Target, polyprenyl synthetase from Streptomyces: MSQPTPVLSDDTRTLLLQVADTLDRVQPGAAMHEAIRLARPLVLAERLHGPTEAAFAAEQDLLAAMPPVRDRQTRGEYAALLRLIVQGVAA

Starting binder, a nanobody (VHH): QLQLQESGPGLVKPSETLSLTCTVSGGSVLDDFYFWGWIRQPPGKGLEWIGDIDVDGIARYNPSLENRVTISVDTSKNQFSLKLSSVTAADTAVYYCARSPVYRFKILDFDVRGQGTLVTVSS

The two are predicted to dock like this:
Amino acid sequence: MSQPTPVLSDDTRTLLLQVADTLDRVQPGAAMHEAIRLARPLVLAERLHGPTEAAFAAEQDLLAAMPPVRDRQTRGEYAALLRLIVQGVAA
Amino acid sequence: QLQLQESGPGLVKPSETLSLTCTVSGGSVLDDFYFWGWIRQPPGKGLEWIGDIDVDGIARYNPSLENRVTISVDTSKNQFSLKLSSVTAADTAVYYCARSPVYRFKILDFDVRGQGTLVTVSS
């Protein structure tokens, strides 16, 4: 049995697309920062679940699906990467 | 350095809409590491959180005010604003705009705050 490609939950897919949409809408040519990669899962998870253990779990699921920011990567380039991840294409 | 400055009328008639603007300088309202918010302090009372807004335009409001409050962002002017409708004398307070990092657990944990502006609700 081969190792299956990790399957993202529907909620995680939706939140990844929300992150990507914001990055494309807001200064897509600006540098992406690791602080933003860390902050967006927290905000979106707490919006969805309130300040609960479920929010913490959702935050961790989202963050695990988000690759580290690469040197000189733009917000738009990071958004494109997230969209590929949602489609199941390897980063 | 980041500065926040409240502006708007200091006197509002009952039943009208209180409208305040916060001008951000030394930073950007598009910084998605932060919430941009409003708090108030009625005379002789403690601070009350009104609400805040993120870079996506998604706002959170104090449940006691949520049917009367709107917070919005004007990115072209680097401003965010508060509208509080149907005011009464109970809405008389010093109003502050404020910024909070998204990594904070507490809604009221603002790291930068304006000087405040007194708004009096009177006939």

The site was mostly helical, with a nonpolar patch (A35, I36, A39, V43) bordered by arginines (R25, R40, R47, R75) and glutamates (E46, E59). Numbering is sequential along each chain, and every replacement was in the binder. All structures and outcomes were computed, and none was measured by experiment.

## Trial 1: positions 58 and 103

The replacements were I to K at position 58 in CDR2 and Y to R at position 103 in CDR3. I58 had rested against target R47, while Y103 had grazed A35 and L42. The variant underperformed the start in silico. It had no reliable pose, possibly because lysine brought positive charge beside R47.

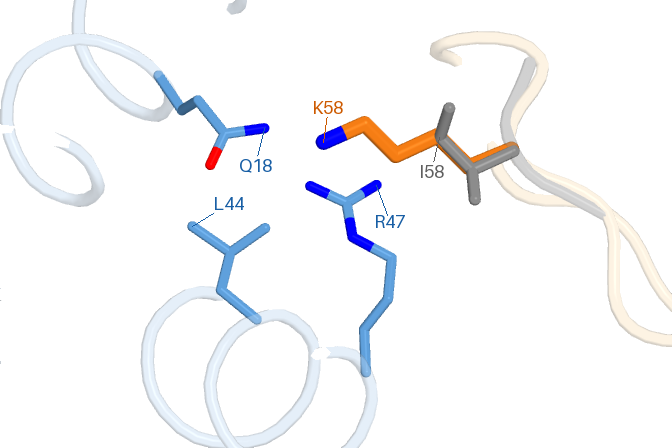
I to K at position 58 on the earlier pose, with the old side chain gray, the new orange, and target Q18, L44 and R47 blue. Only one of the repeated predictions is pictured each time, with dashes for its possible hydrogen bonds; only those that persist from model to model count as bonds in the text.

## Trial 2: positions 33 and 103

Y to R at position 103 returned with F to I at position 33, a CDR1 residue lying against target A35 and I36. This pair outperformed the start in silico by a wide margin and became the current lead. I33 also reached A39, while R103 only brushed L42. Binder V55 gained contact with target T22, and D56 a salt bridge to R47. A smaller side chain at 33 may have seated the binder better, though neither replacement was tested alone.

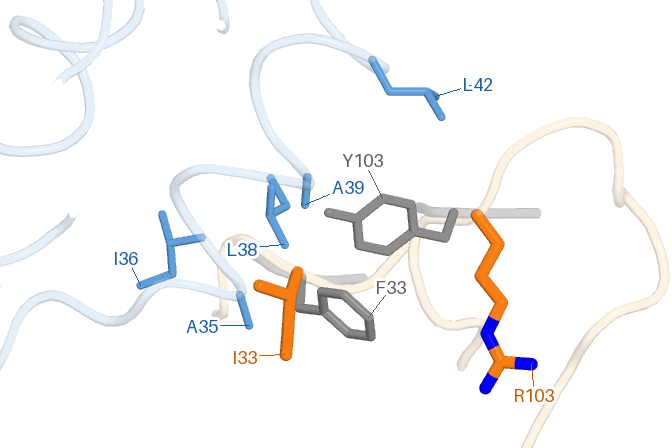
Binder I33 and R103 replacing F33 and Y103, near target A35, I36, A39 and L42.

## Trial 3: positions 32 and 33

CDR1 took D to M at position 32 and I to N at position 33. D32 had touched target I36 and paired with R75, and I33 had covered the nonpolar patch. In silico, the variant underperformed the current lead. M32 spread from T22 to R75, but N33 kept only A35, and binder D54 and D56 lost their bridges to R47. A polar amide probably suited the patch poorly.

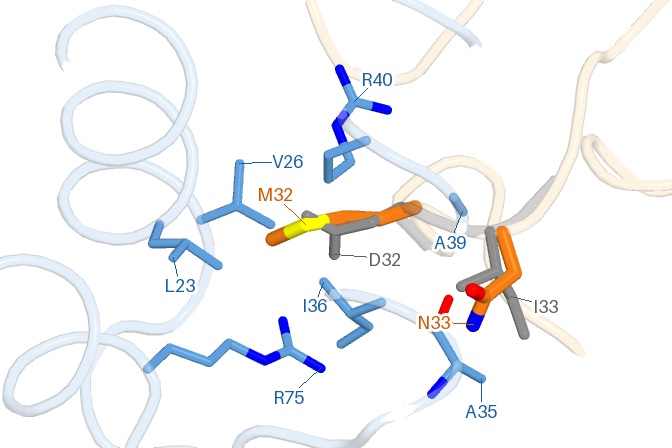
Binder M32 and N33 replacing D32 and I33, near target V26, A35, I36 and R75.

## Trial 4: positions 54 and 102

D to E at position 54 accompanied V to F at position 102. D54 had bridged to target R47, and V102 had sat on A39 and V43. The result underperformed in silico. Both larger residues kept those partners and added R40, while binder V55 left T22. The contacts did not clearly explain the decline.

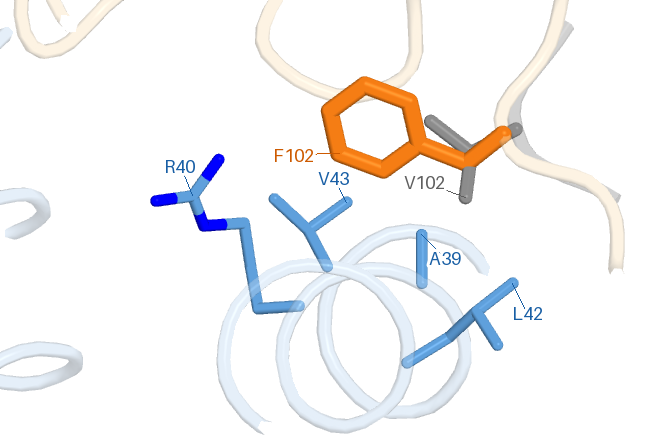
V to F at position 102, near target A39, R40 and V43.

## Trial 5: positions 33 and 55

Next came I to F at position 33, on the nonpolar patch, and V to I at position 55, which had touched target T22. The variant underperformed heavily in silico. No dependable pose emerged, so crowding by the larger side chains was only a guess.

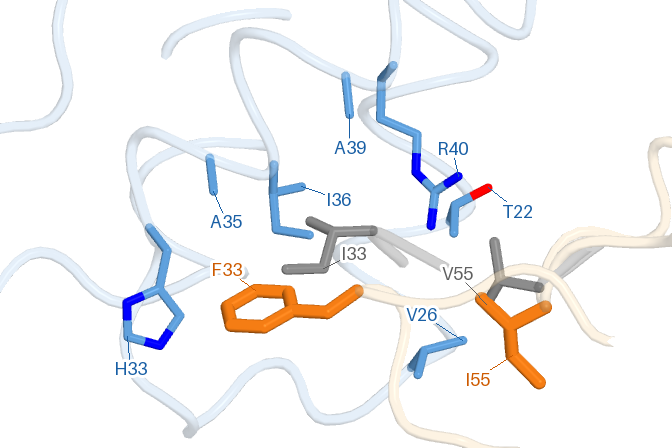
Binder F33 and I55 replacing I33 and V55, near target T22, A35 and I36.

## Trial 6: positions 54 and 102

D to W at position 54 and V to Y at position 102 changed a partner of target R47 and the valine over A39 and V43. In silico, this greatly underperformed the current lead. The binder could not be placed with confidence, perhaps reflecting lost charge and added bulk.

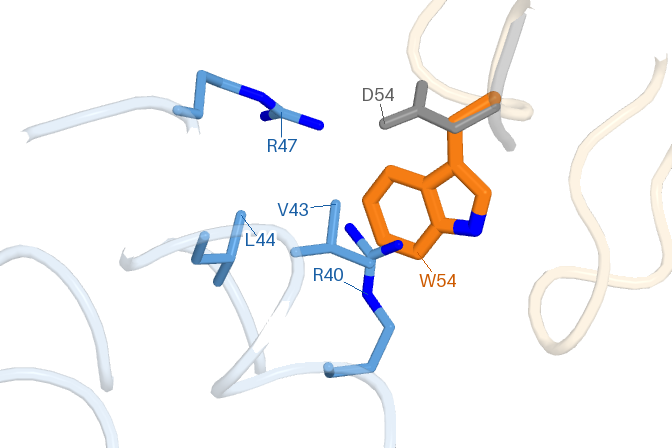
D to W at position 54 on the earlier pose, near target R40, V43 and R47.

## Trial 7: positions 32 and 54

This trial combined D to P at position 32 with D to I at position 54. The aspartates had paired with target R75 and R47, respectively. The combination underperformed severely in silico. Its pose was uncertain. Neither new residue could form a salt bridge, and proline may have distorted CDR1.

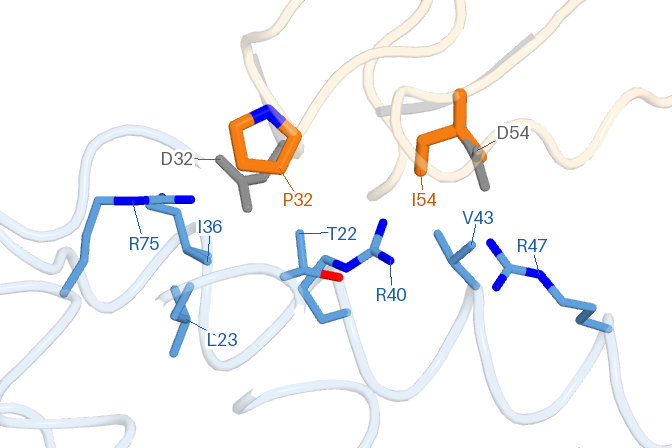
Binder P32 and I54 replacing D32 and D54 on the earlier pose, near target R40, R47 and R75.

## Trial 8: positions 32 and 102

D to S at position 32, beside target I36 and R75, was joined by V to Y at position 102, over A39 and V43. Together they underperformed by a large margin in silico. As in trial 6, the pose was unresolved, consistent with tyrosine being too large at 102.

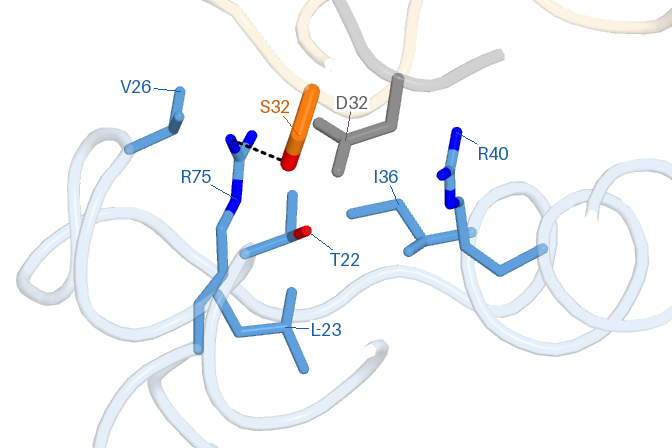
D to S at position 32, near target I36, R40 and R75.

## Trial 9: positions 56 and 58

CDR2 took D to S at position 56 and I to L at position 58. D56 had hydrogen-bonded to target T22 and bridged to R25, R40 and R47, while I58 had leaned on R47. The variant underperformed sharply in silico. It lacked a trustworthy pose, plausibly because neutral serine could not balance the arginine cluster.

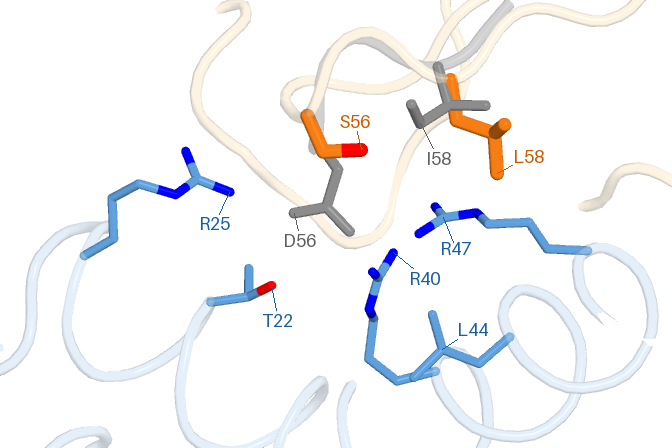
Binder S56 and L58 replacing D56 and I58 on the earlier pose, near target R25, R40 and R47.

## Trial 10: positions 33 and 35

I to L at position 33 came with F to I at position 35. I33 had contacted target A35, I36 and A39, and F35 had met V43. The variant outperformed the current lead in silico and took its place. L33 held A35 and I36, whereas I35 only skimmed R47. Binder D52 gained a salt bridge and backbone hydrogen bond to R47, D54 reached V43, and D56 lost its R47 bridge. The benefit may have come indirectly, through this resettling of CDR2.

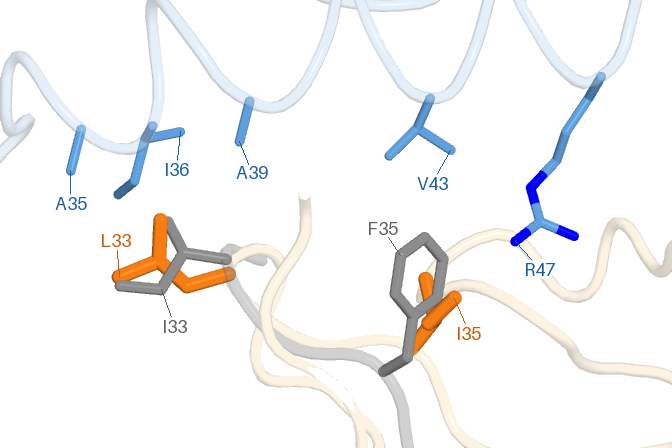
Binder L33 and I35 replacing I33 and F35, near target A35, I36, V43 and R47.

## Trial 11: positions 52 and 56

The replacements were D to R at position 52, a partner of target R47, and D to S at position 56, which had engaged T22, R25 and R40. In silico, the design underperformed markedly. No credible pose was found. Losing both acids and adding an arginine probably clashed with this positive surface.

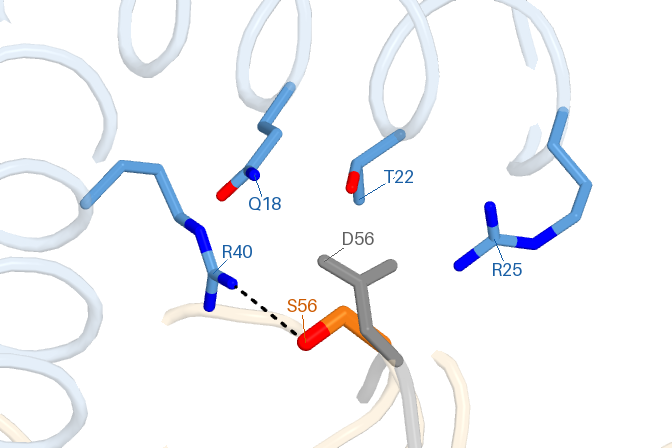
D to S at position 56, near target T22, R25 and R40.

## Trial 12: positions 52 and 105

D to Y at position 52 was paired with F to N at position 105. D52 had held target R47, while F105 had lain against P51 and made a backbone hydrogen bond to E46. The pair underperformed heavily in silico. Neither new residue kept a stable contact, and binder R60 lost its bridge to E46, suggesting that this edge of the interface had loosened.

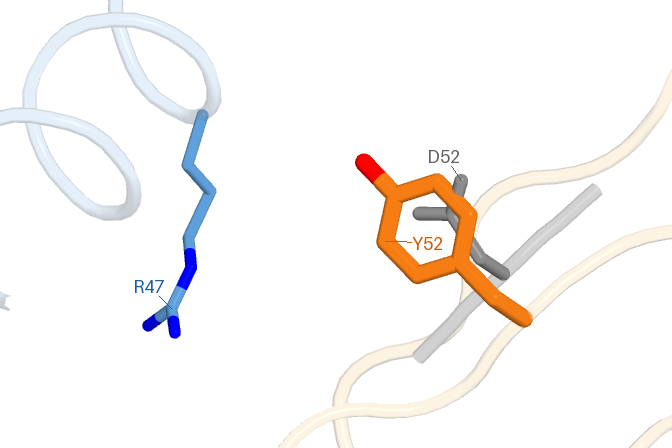
D to Y at position 52, near target R47.

## Trial 13: positions 56 and 105

F to N at position 105, beside target E46 and P51, recurred with D to K at position 56, the partner of T22, R25 and R40. This greatly underperformed the current lead in silico. The pose was uncertain, with repulsion between lysine and the arginines a likely contributor.

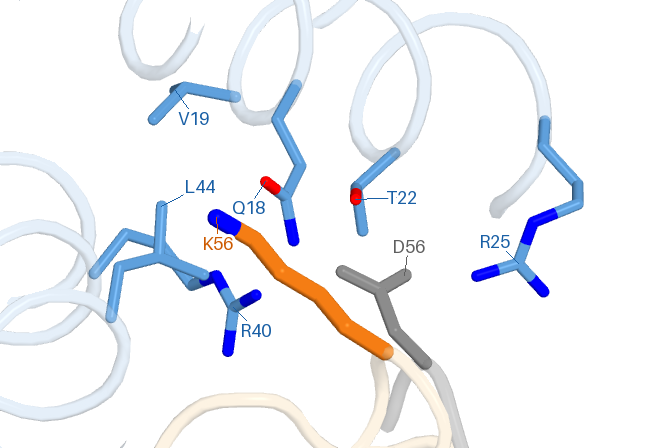
D to K at position 56 on the earlier pose, near target T22, R25 and R40.

## Trial 14: positions 33 and 60

L to F at position 33 accompanied R to K at position 60. L33 had touched target A35 and I36, and R60 had bridged to E46 while lying against R47. The variant underperformed steeply in silico. F33 added A39, but K60 made only glancing contacts, and binder L30 and R104 left target V26 and F56. The ring may have displaced the binder, or lysine may have been too short for the bridge.

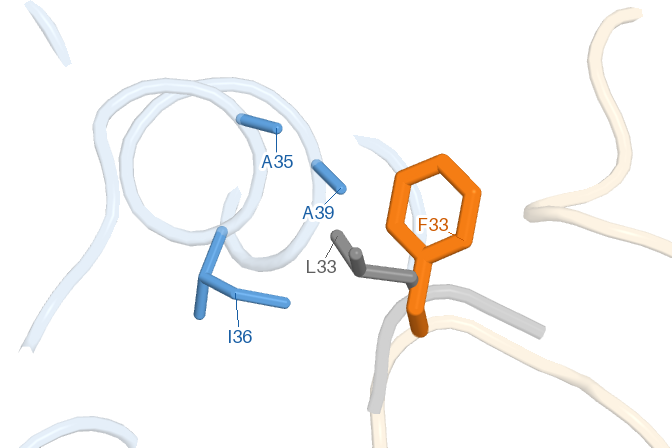
L to F at position 33, near target A35, I36 and A39.

## Trial 15: positions 32 and 35

CDR1 took D to Q at position 32 and I to Y at position 35. D32 had touched target I36 and R40 and paired with R75, while I35 had scarcely reached R47. In silico, the variant outperformed the current lead, and both replacements were carried forward. Q32 lay against T22 and R40, and Y35 against V43. Binder D56 regained its R47 bridge, although D52 lost its bonds to R47 and D54 its bridge to R40. The new packing may have outweighed the lost charge pairs.

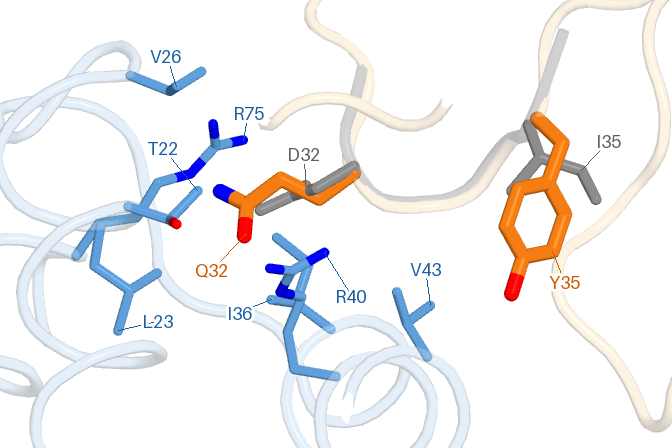
Binder Q32 and Y35 replacing D32 and I35, near target T22, R40, V43 and R75.

## Trial 16: positions 35 and 54

Y to W at position 35 came with D to Y at position 54. Both old residues had touched target V43, and D54 had bridged to R47. The design underperformed by a wide margin in silico. W35 added R47 and Y54 met R40, but the bridge was gone, binder Q32 lost its contacts, and D56 lost its hydrogen bond to T22. The large rings probably crowded the area around V43.

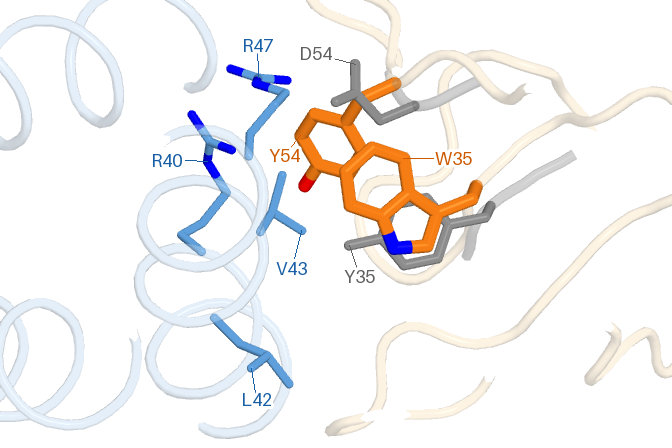
Binder W35 and Y54 replacing Y35 and D54, near target R40, V43 and R47.

## Trial 17: positions 33 and 103

L to V at position 33, on target A35 and I36, was combined with R to L at position 103, which had brushed L42 and E46. The combination underperformed in silico. V33 added A39 and L103 reached L38 and A39, yet binder Y35 left V43 and F105 lost its bond to E46. Local gains apparently came at the expense of contacts elsewhere.

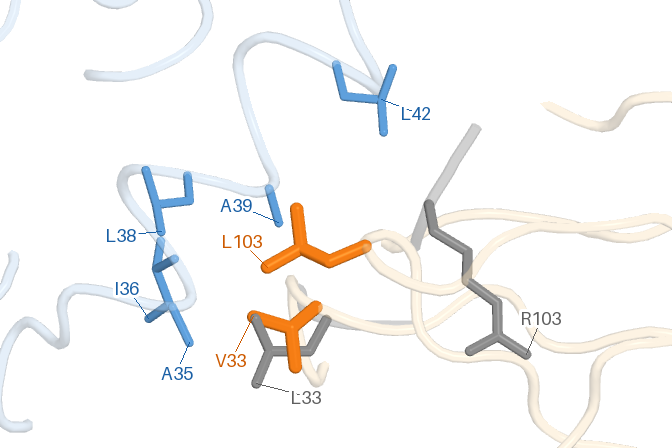
Binder V33 and L103 replacing L33 and R103, near target A35, I36, L38 and A39.

## Trial 18: positions 33 and 103

The same residues, with the same prior contacts, underwent L to F at position 33 and R to K at position 103. In silico, this underperformed severely. The contacts changed too little to explain it, though trials 5 and 14 also cast suspicion on phenylalanine at 33.

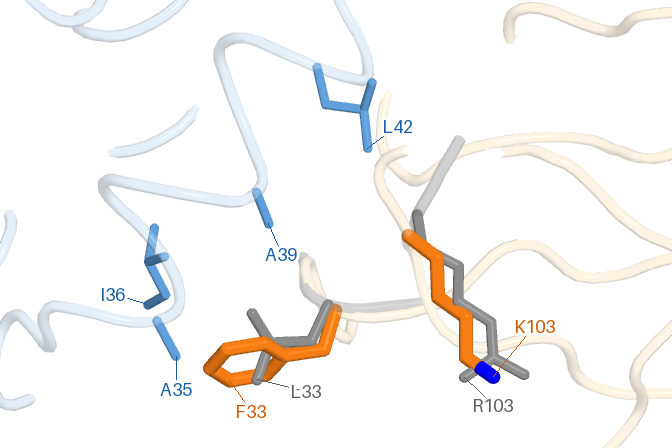
Binder F33 and K103 replacing L33 and R103, near target A35, I36 and L42.

## Trial 19: positions 102 and 105

CDR3 took V to W at position 102, over target A39 and V43, and F to H at position 105, beside E46 and P51. The variant underperformed sharply in silico. W102 exchanged V43 for L42, H105 had no lasting contact, and binder R60 lost its E46 bridge. Excess bulk and lost nonpolar packing may both have contributed.

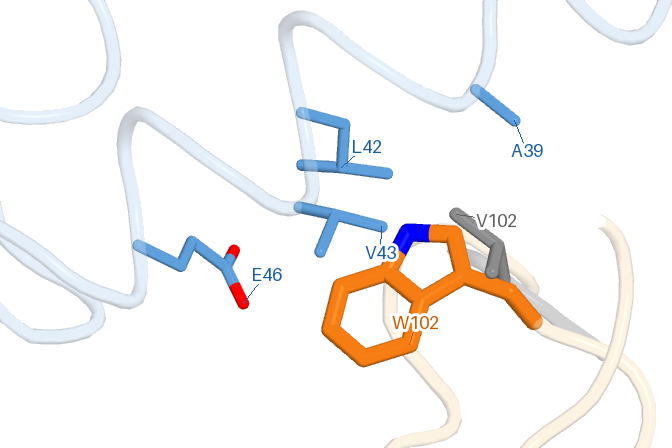
V to W at position 102, near target A39, L42 and V43.

## Overall result

The best design came from trial 15 and far outperformed the start in silico, differing from it by Q32, L33, Y35 and R103.

Final binder: QLQLQESGPGLVKPSETLSLTCTVSGGSVLDQLYYWGWIRQPPGKGLEWIGDIDVDGIARYNPSLENRVTISVDTSKNQFSLKLSSVTAADTAVYYCARSPVRRFKILDFDVRGQGTLVTVSS

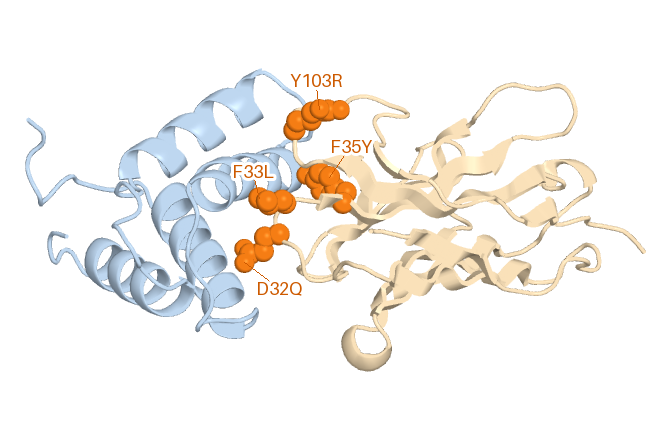
The final complex, target pale blue and binder pale orange, with side chains that differ from the start as orange spheres.

Because replacements came in pairs, preferences at single positions were inferences. The predictions favored an acidic CDR2 facing the target's arginines, with D54 at R47 and D56 among R25, R40 and R47. On the nonpolar patch they favored leucine or isoleucine at binder position 33, tyrosine at 35 and a compact valine at 102, while position 32 accepted neutral glutamine. At the edge, the best design kept R60 against target E46, R104 against F56 and E59, and F105 against P51. The predictions disfavored variants that removed CDR2 aspartates, put aromatic rings at 33, 54 or 102, or made position 105 polar.